The surface covered here is a greasy patch on the fimbrial operon regulator from Xenorhabdus, formed mostly by helices rich in leucine, alanine and phenylalanine. The first few residues of the chain line one edge, and charged side chains are scattered around the rim. The binder is a 67-residue minibinder that lays two helices across this patch. Every structure and every verdict below is a structure prediction model's opinion of the interface; nothing was measured in a laboratory.

Target sequence: MNKNLSIAIGNRIRMRRRVLKLSMLSLSKSIGVSQPQLLRCEKGVRQISAAQLFRIAIVLDTPLEWFFTDCFLYFGDVAIPKKTIKNECMH

Starting binder sequence: QKKEEERSKLKEELREMLRSLREFAKELEEMMAKEKDKGSDEVKELKSAVKFLKKIMKEIKKAIKKQ

Co-folded model of the target and the binder:
């Protein structure tokens, strides 16, 4: 998987998890991975599968496409409409 | 020239991103194909995500052409 895509997805996982006040331990248990594996996914160093991300989307009650919203931040001149959800900002 | 090298690197990064999104969309489509209830909330979420990924891929293809 492209490194920038992995970073964008991972950042969105961390963002949503923190907004919902879920610990890494709690989320990792809910999706069937170890806490170190989840940390690596959130940092974008570990590739996340489509099945794993779909589980995360269900647990976080978040549309799956939301996790891809920032994939083009690294391409400056690519005009892609942003996807937003009606959610609280991070604390 | 540095300008040509930078444009070539951007084009390569865009192509890599496009490949990754195609693979992800293919995996989501395979998950949809395995679902028995085609009207389920799960299938609806998978369809919405594939649609969004295809929009992103279309824009990346446009950006590659401009390089």
């Amino acid at each position: 998987m492209n490194k920038n895509l992995s970073i964008a997805i991972g950042n969105r996982i961390r963002m949503r998890r923190r907004v919902l006040k879920l610990s890494m331990l709690s989320l990792s248990k809910s999706i069937g991975v170890s806490q170190p594996q989840l940390l690596r996914c959130e940092k974008g160093v570990r590739q996340i599968s489509a099945a794993q991300l779909f589980r995360i989307a269900i647990v976080l009650d978040t549309p799956l496409e939301w996790f891809f919203t920032d994939c083009f931040l690294y391409f400056g001149d690519v005009a892609i409409p942003k996807k937003t959800i009606k959610n609280e900002c991070m604390h | 020239q540095k300008k040509e090298e930078e444009r070539s690197k951007l084009k390569e990064e865009l192509r890599e991103m496009l490949r990754s999104l195609r693979e992800f969309a293919k995996e989501l489509e395979e998950m949809m194909a395995k679902e028995k209830d085609k009207g389920s909330d799960e299938v609806k979420e998978l369809k919405s995500a594939v649609k969004f990924l295809k929009k992103i891929m279309k824009e990346i293809k446009k950006a590659i052409k401009k390089q």

In the starting model, the binder's first helix ran from the target's Phe75, met by Leu10, Glu13, Leu14 and Met17, past the chain start at Met1 and Asn2 to Ala50 and Ala51. Its Leu21 and Phe24 both reached the target's Phe68. The second helix set Leu46 on the target's Phe54, Phe52 and Leu53 on Phe68, and Ile56 on Cys71 and Ile80. The binder's Ser48 hydrogen-bonded to the target's Glu65, while binder Glu45 sat close to that same acid, like charge near like. This starting design was the first parent.

The first variant carried S20Q, M31Y, L53R and E59Y, and was predicted to weaken binding severely. In the parent, Ser20 touched the target's Met1 and hydrogen-bonded to the backbone of Asn2, Met31 covered Ala50, Ala51 and Phe54, and Leu53 lay on Phe68. The model found no dependable placement for the variant, so no new contacts can be read. One plausible contributor is L53R, which put a charge where a greasy side chain had met an aromatic ring. The parent was kept.

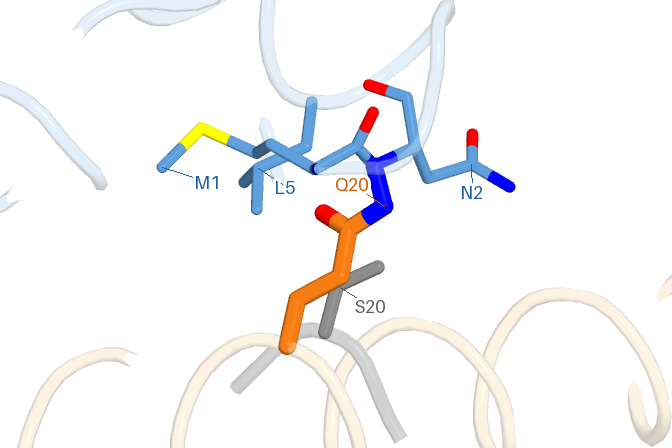
Close-up of S20Q, with the old side chain in gray, the new one in orange and the target's Met1, Asn2 and Leu5 in blue. In every panel, a dashed line is a polar contact in that particular model; the text goes by what most predictions agree on, which may be fewer bonds.

I56M was tried alone, and was predicted to be tolerated, with no real change in binding. Ile56, on the second helix, had touched the target's Cys71 and Ile80; Met56 met Phe68, Cys71 and Phe72 instead. Probably one greasy side chain simply stood in for another. The parent stayed as it was.

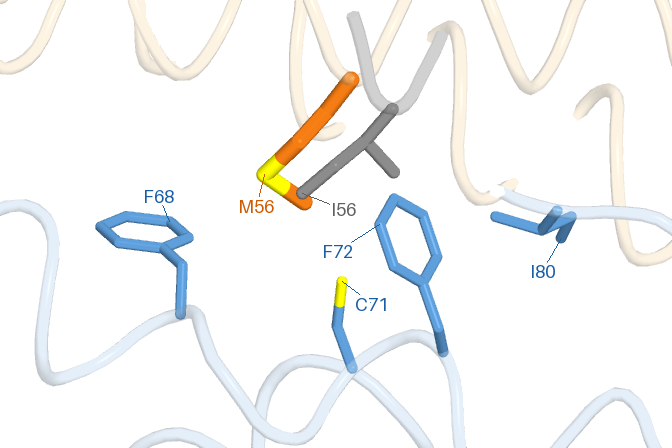
Close-up of I56M, with the target's Phe68, Cys71, Phe72 and Ile80.

S48R, another single mutation, outperformed the parent in silico. Ser48 had offered the target's Glu65 a hydrogen bond; Arg48 lay against that residue and formed a salt bridge with it. Opposite charges are the likely reason, especially with the binder's own Glu45 nearby. Elsewhere, Leu10 gained contact with the target's Val78, and Glu13 a hydrogen bond to Asn2. This variant became the new parent.

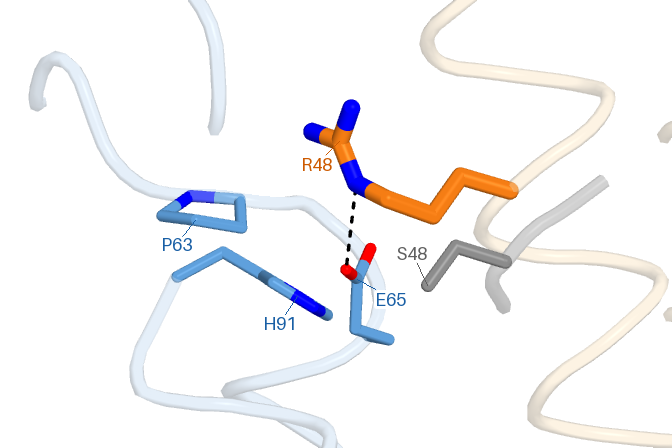
Close-up of S48R, with the target's Pro63, Glu65 and His91.

Next came L10W, S20H, E27Y and F52L together, a combination predicted to be highly damaging. The binder settled in a different pose: Trp10 moved from the target's Phe75 and Val78 to Ile58, His20 lost Met1 and Asn2, and Tyr27 left Ala50 for Pro81. Leu52 now met Ala50 and Phe68. Two added aromatic side chains may have been too bulky for the old arrangement, but the mutations cannot be judged separately. The parent was retained.

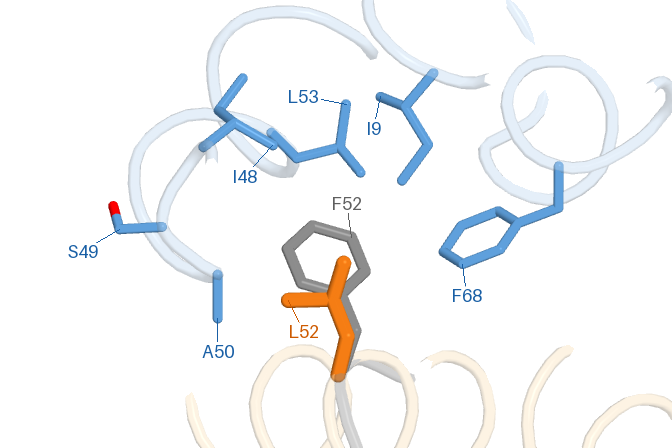
Close-up of F52L, with the old binder laid onto the new pose and the target's Ile9, Ile48, Ser49, Ala50, Leu53 and Phe68 shown.

The variant with M17W, F24W, L28K and E42I underperformed badly in silico. Three of these positions lie on the first helix: Met17 had reached from the target's Asn2 to Phe75, Phe24 had sat among Met1, Ala50, Leu53 and Phe68, and Leu28 had touched Ala50 and Leu64. Glu42, on the second helix, had met Phe54. No reliable pose emerged. The lysine, a charge placed against alanine and leucine, is one likely burden among several. The parent did not change.

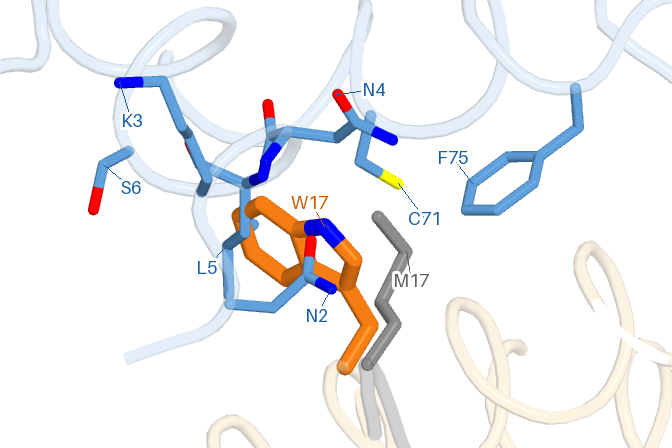
Close-up of M17W, with the variant laid onto the earlier design's pose and the target's Asn2, Lys3, Asn4, Leu5, Ser6, Cys71 and Phe75 shown.

E13R, L14F, L21W and A63V were then combined, and binding was predicted to be far weaker. Glu13 had hydrogen-bonded to the target's Asn2 and Asn4, Leu14 had covered Phe75, Leu21 had touched Leu5 and Phe68, and Ala63 had met Ile80. Again the model could not place the binder with any certainty. Three of the four side chains became larger and greasy, so crowding is a reasonable suspicion, though not a proven one. The parent carried on.

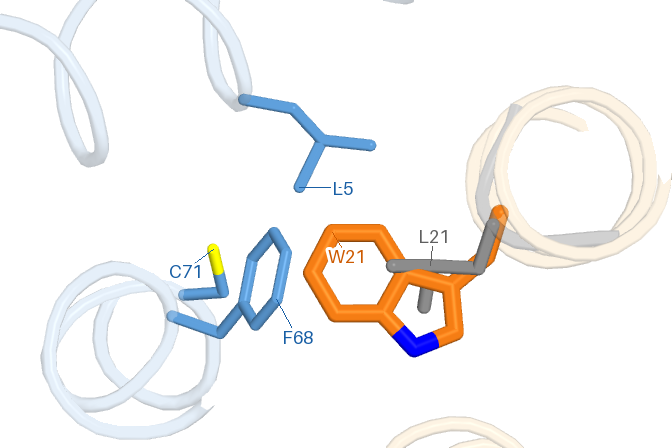
Close-up of L21W, with the target's Leu5, Phe68 and Cys71.

A gentler set, E16Q, A49S and I56V, was also predicted to weaken binding, though less drastically. Gln16 kept Glu16's hydrogen bond to the target's Asn2, and Ser49 still touched Leu64. Val56 held on to Phe72 but lost Cys71, perhaps because valine is smaller than isoleucine. Binder residues Leu28 and Met31 also lost contacts, with Leu64 and Ala50 respectively. The parent remained in place.

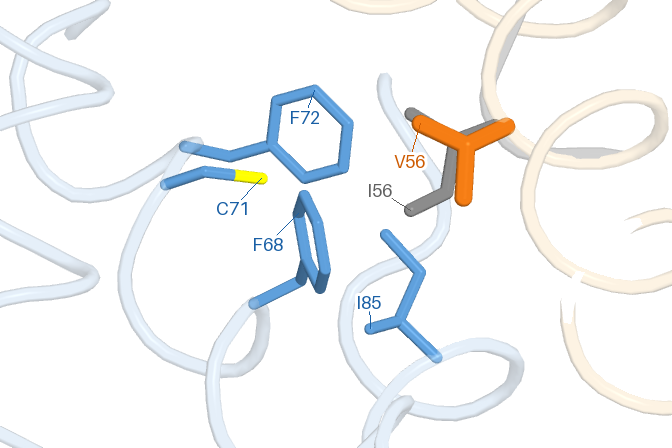
Close-up of I56V, with the target's Phe68, Cys71, Phe72 and Ile85.

L10D, L14F and E45T together were predicted to be disadvantageous. Leu10 had rested on the target's Phe75 and Val78, whereas Asp10 held no lasting contact, as might be expected of a short, charged side chain in greasy surroundings. Phe14 kept Phe75 and added Val78, and Thr45 exchanged its uneasy closeness to Glu65 for contact with Phe54. Those apparent gains did not rescue the variant, and the parent stood.

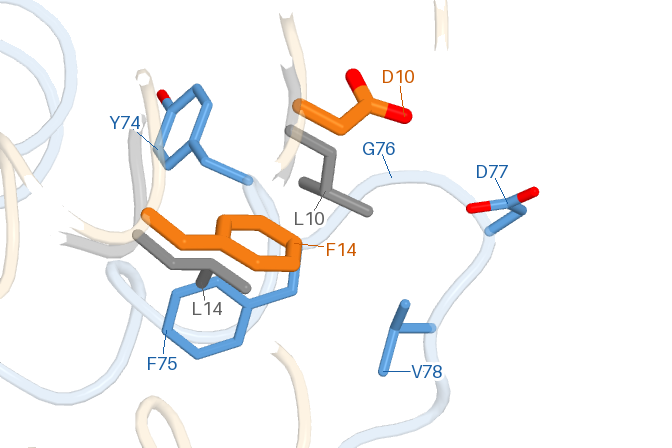
Close-up of L14F and L10D, with the target's Tyr74, Phe75, Gly76, Asp77 and Val78.

F24I, E42N, K55T and I60A arrived as a group and were predicted to strengthen binding. Ile24 touched only the target's Met1 and Phe68, fewer residues than Phe24 had. Asn42 still lay on Phe54, Thr55 gave up a salt bridge with Glu88, and Ala60 moved from Phe72 to Phe75. Binder Phe52 gained Phe68, and Glu59 gained Phe72. Smaller side chains may have let the helices settle better, but which mutation helped is unknown. This variant became the parent.

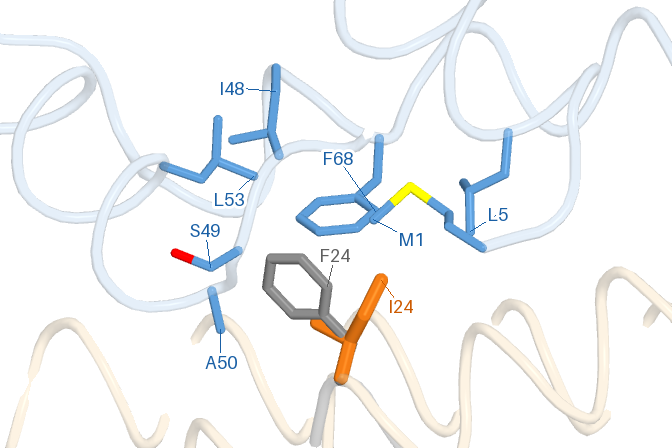
Close-up of F24I, with the target's Met1, Leu5, Ile48, Ser49, Ala50, Leu53 and Phe68.

On this parent, E27F, R48Y, I56M and Q67L were predicted to be severely damaging in combination. Glu27 had hydrogen-bonded to the backbone of the target's Ala50, Arg48 had paired with Glu65, and Ile56 had met Phe68, Phe72 and Phe75; Gln67 had no steady contact to lose. The variant had no trustworthy pose. R48Y removed the positive charge facing Glu65, which probably hurt. The parent was left unchanged.

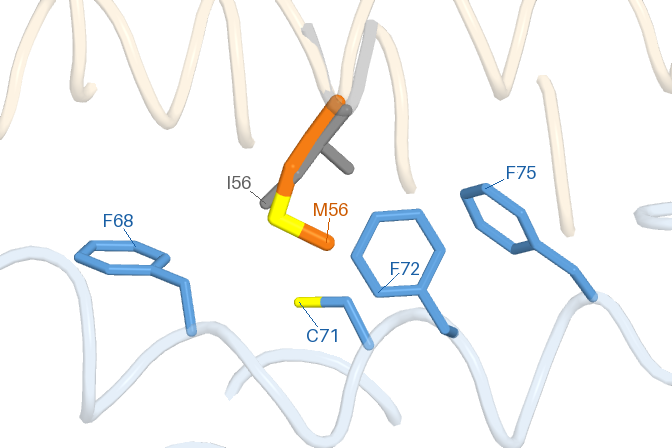
Close-up of I56M, with the variant laid onto the earlier design's pose and the target's Phe68, Cys71, Phe72 and Phe75 shown.

E27D, tested by itself, was predicted to make no appreciable difference. Asp27 retained only a slight touch on the target's Ala50, without the hydrogen bond Glu27 had made, plausibly because its side chain is shorter. That bond therefore seems to have contributed little to the prediction. The parent was kept.

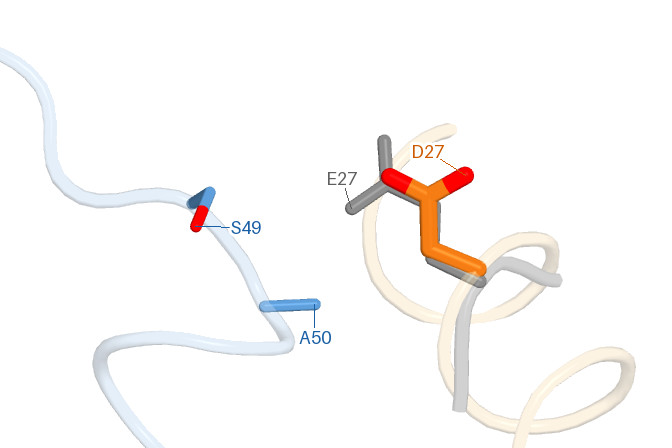
Close-up of E27D, with the target's Ser49 and Ala50.

I24W, E27L and L46R came next, and the trio underperformed the parent by a wide margin in silico. Trp24 reached more of the target than Ile24 had, adding Ile9, Ile48, Ala50 and Leu53 to Phe68, but the pose shifted. Met17 lost Asn2 and Leu5, and Ser20 lost Met1. The large tryptophan may have pushed the helix out of place; Leu27 barely reached Ala50, and Arg46 still met Phe54. The parent held.

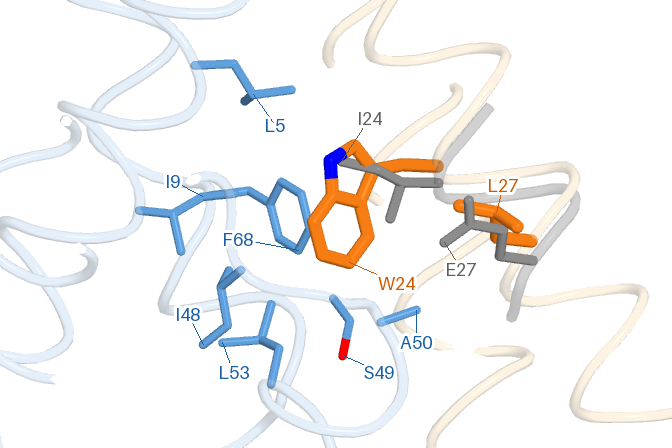
Close-up of I24W and E27L, with the target's Leu5, Ile9, Ile48, Ser49, Ala50, Leu53 and Phe68.

With E27Y as the only mutation, binding was predicted to be much weaker. Tyr27 still lay on the target's Ala50 and added Ala51, but Leu28 and Met31 both lost Ala50, and Met17 lost Leu5. Here the blame falls on one side chain: tyrosine was probably too bulky for this spot. The parent went forward unaltered.

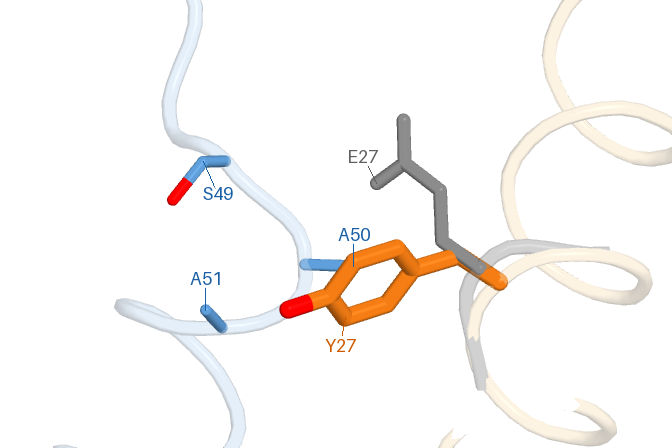
Close-up of E27Y, with the target's Ser49, Ala50 and Ala51.

S20E, L46I and K66W together were predicted to be strongly detrimental. Glu20 kept the hydrogen bond to the backbone of the target's Asn2, Ile46 stayed on Phe54, and Trp66 gained Val78. Met17 lost Asn2 and Ile24 lost Met1, but these modest losses do not account for so large a drop. The parent was preserved.

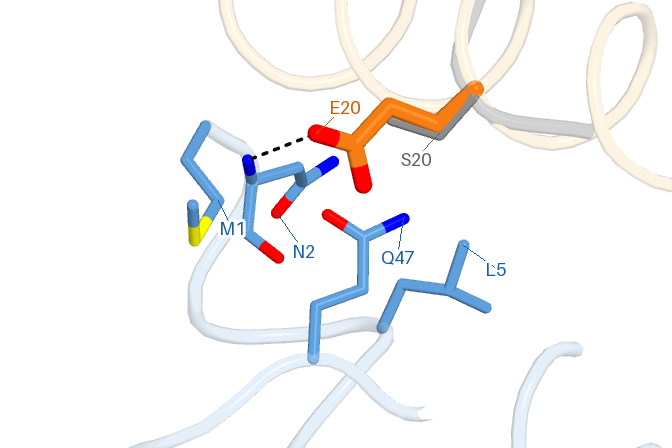
Close-up of S20E, with the target's Met1, Asn2, Leu5 and Gln47.

The variant bearing M31F, N42F, I64L and Q67F fared far worse than the parent in the model's view. Phe31 kept the target's Ala51 and Phe54 but lost Ala50, while Phe42 remained on Phe54. Positions 64 and 67 had no steady contact before or after. Leu21 lost Phe68 and Leu28 lost Leu64, yet the contacts alone do not explain the size of the decline. The parent persisted.

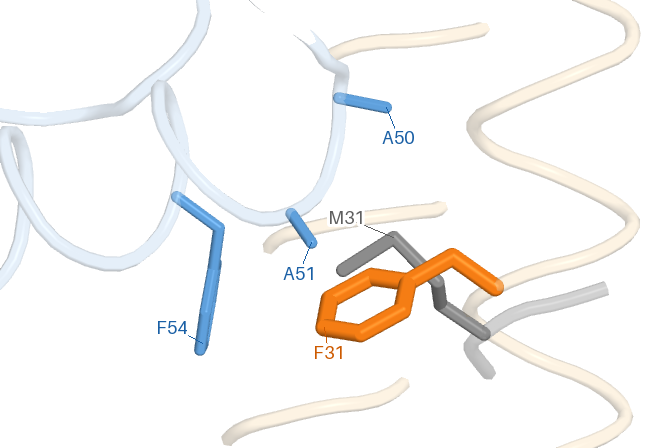
Close-up of M31F, with the target's Ala50, Ala51 and Phe54.

E13S, E16D and L46I were predicted to be tolerated as a set, leaving binding essentially level. Ser13 still hydrogen-bonded to the target's Asn4, and its backbone to Asn2; Asp16 kept its hydrogen bond to Asn2, and Ile46 its contact with Phe54. Similar polar and greasy groups probably did similar work. The parent was not replaced.

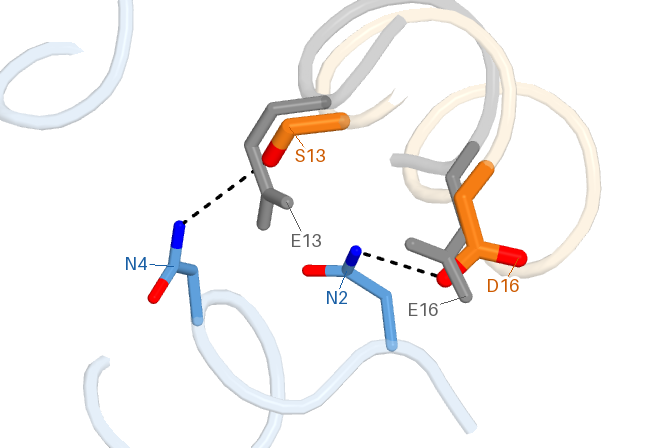
Close-up of E13S and E16D, with the target's Asn2 and Asn4.

L28F, E45I and L53I, made together, outperformed the parent in silico. Phe28 kept the target's Ala50 and Leu64 and added Phe68; Ile45 turned a faint touch into firm contact with Phe54 and Leu64; Ile53 stayed on Phe68. Glu27 lost its hydrogen bond to Ala50's backbone. More greasy contact is the likely reason, though the three mutations were never separated. This variant became the new parent.

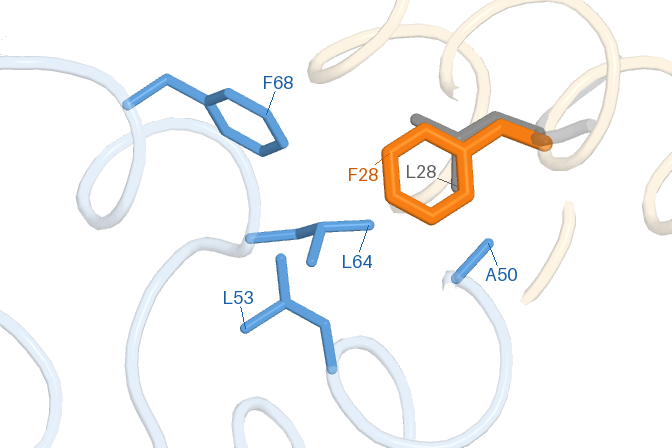
Close-up of L28F, with the target's Ala50, Leu53, Leu64 and Phe68.

That variant was the best design overall, and it was predicted to bind far better than the starting one. It combined S48R, F24I, E42N, K55T, I60A, L28F, E45I and L53I.

Final binder sequence: QKKEEERSKLKEELREMLRSLREIAKEFEEMMAKEKDKGSDNVKILKRAVKFIKTIMKEAKKAIKKQ

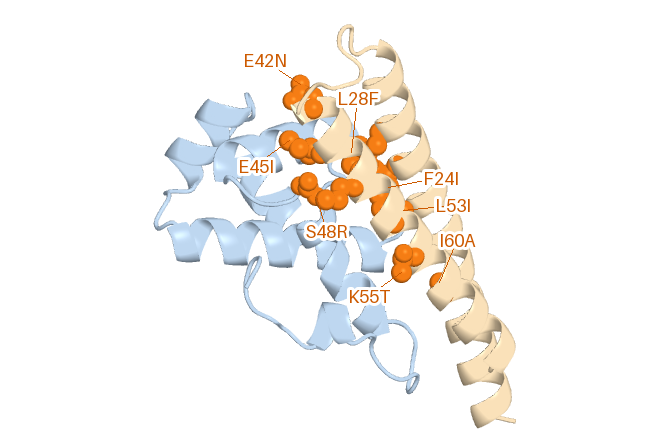
The whole final complex, with the target in pale blue, the binder in pale orange, and the side chains that differ from the start as orange spheres.

What this target wants, as far as the predictions go, is a well-fitted greasy face with a few polar contacts at its edges. Along the binder's first helix, they favor leucine at 14 and 21, methionine at 17 and 31, isoleucine at 24 and phenylalanine at 28, facing the target's Phe75, Leu5, Phe68, Ala50 and Phe54. Along the second, they favor isoleucine at 45 and 53, leucine or isoleucine at 46, phenylalanine at 52 and isoleucine or methionine at 56. Most of these preferences rest on grouped mutations and should be held loosely.

The clearest single lesson is arginine at 48, opposite the target's Glu65. Serine at 20 suits the chain start, since every replacement tried there came in a failing group. Positions 13 and 16 accept small polar or acidic side chains near Asn2. Position 27 accepts glutamate or aspartate, but tyrosine alone was predicted to be very costly. The predictions also advise against tryptophan at 17, 21 or 24 and against charge at 10, 28 or 53, with the caution that none of these was tested alone. Above all, touching more of the target did not guarantee a better prediction: the side chain also had to leave the rest of the interface in place.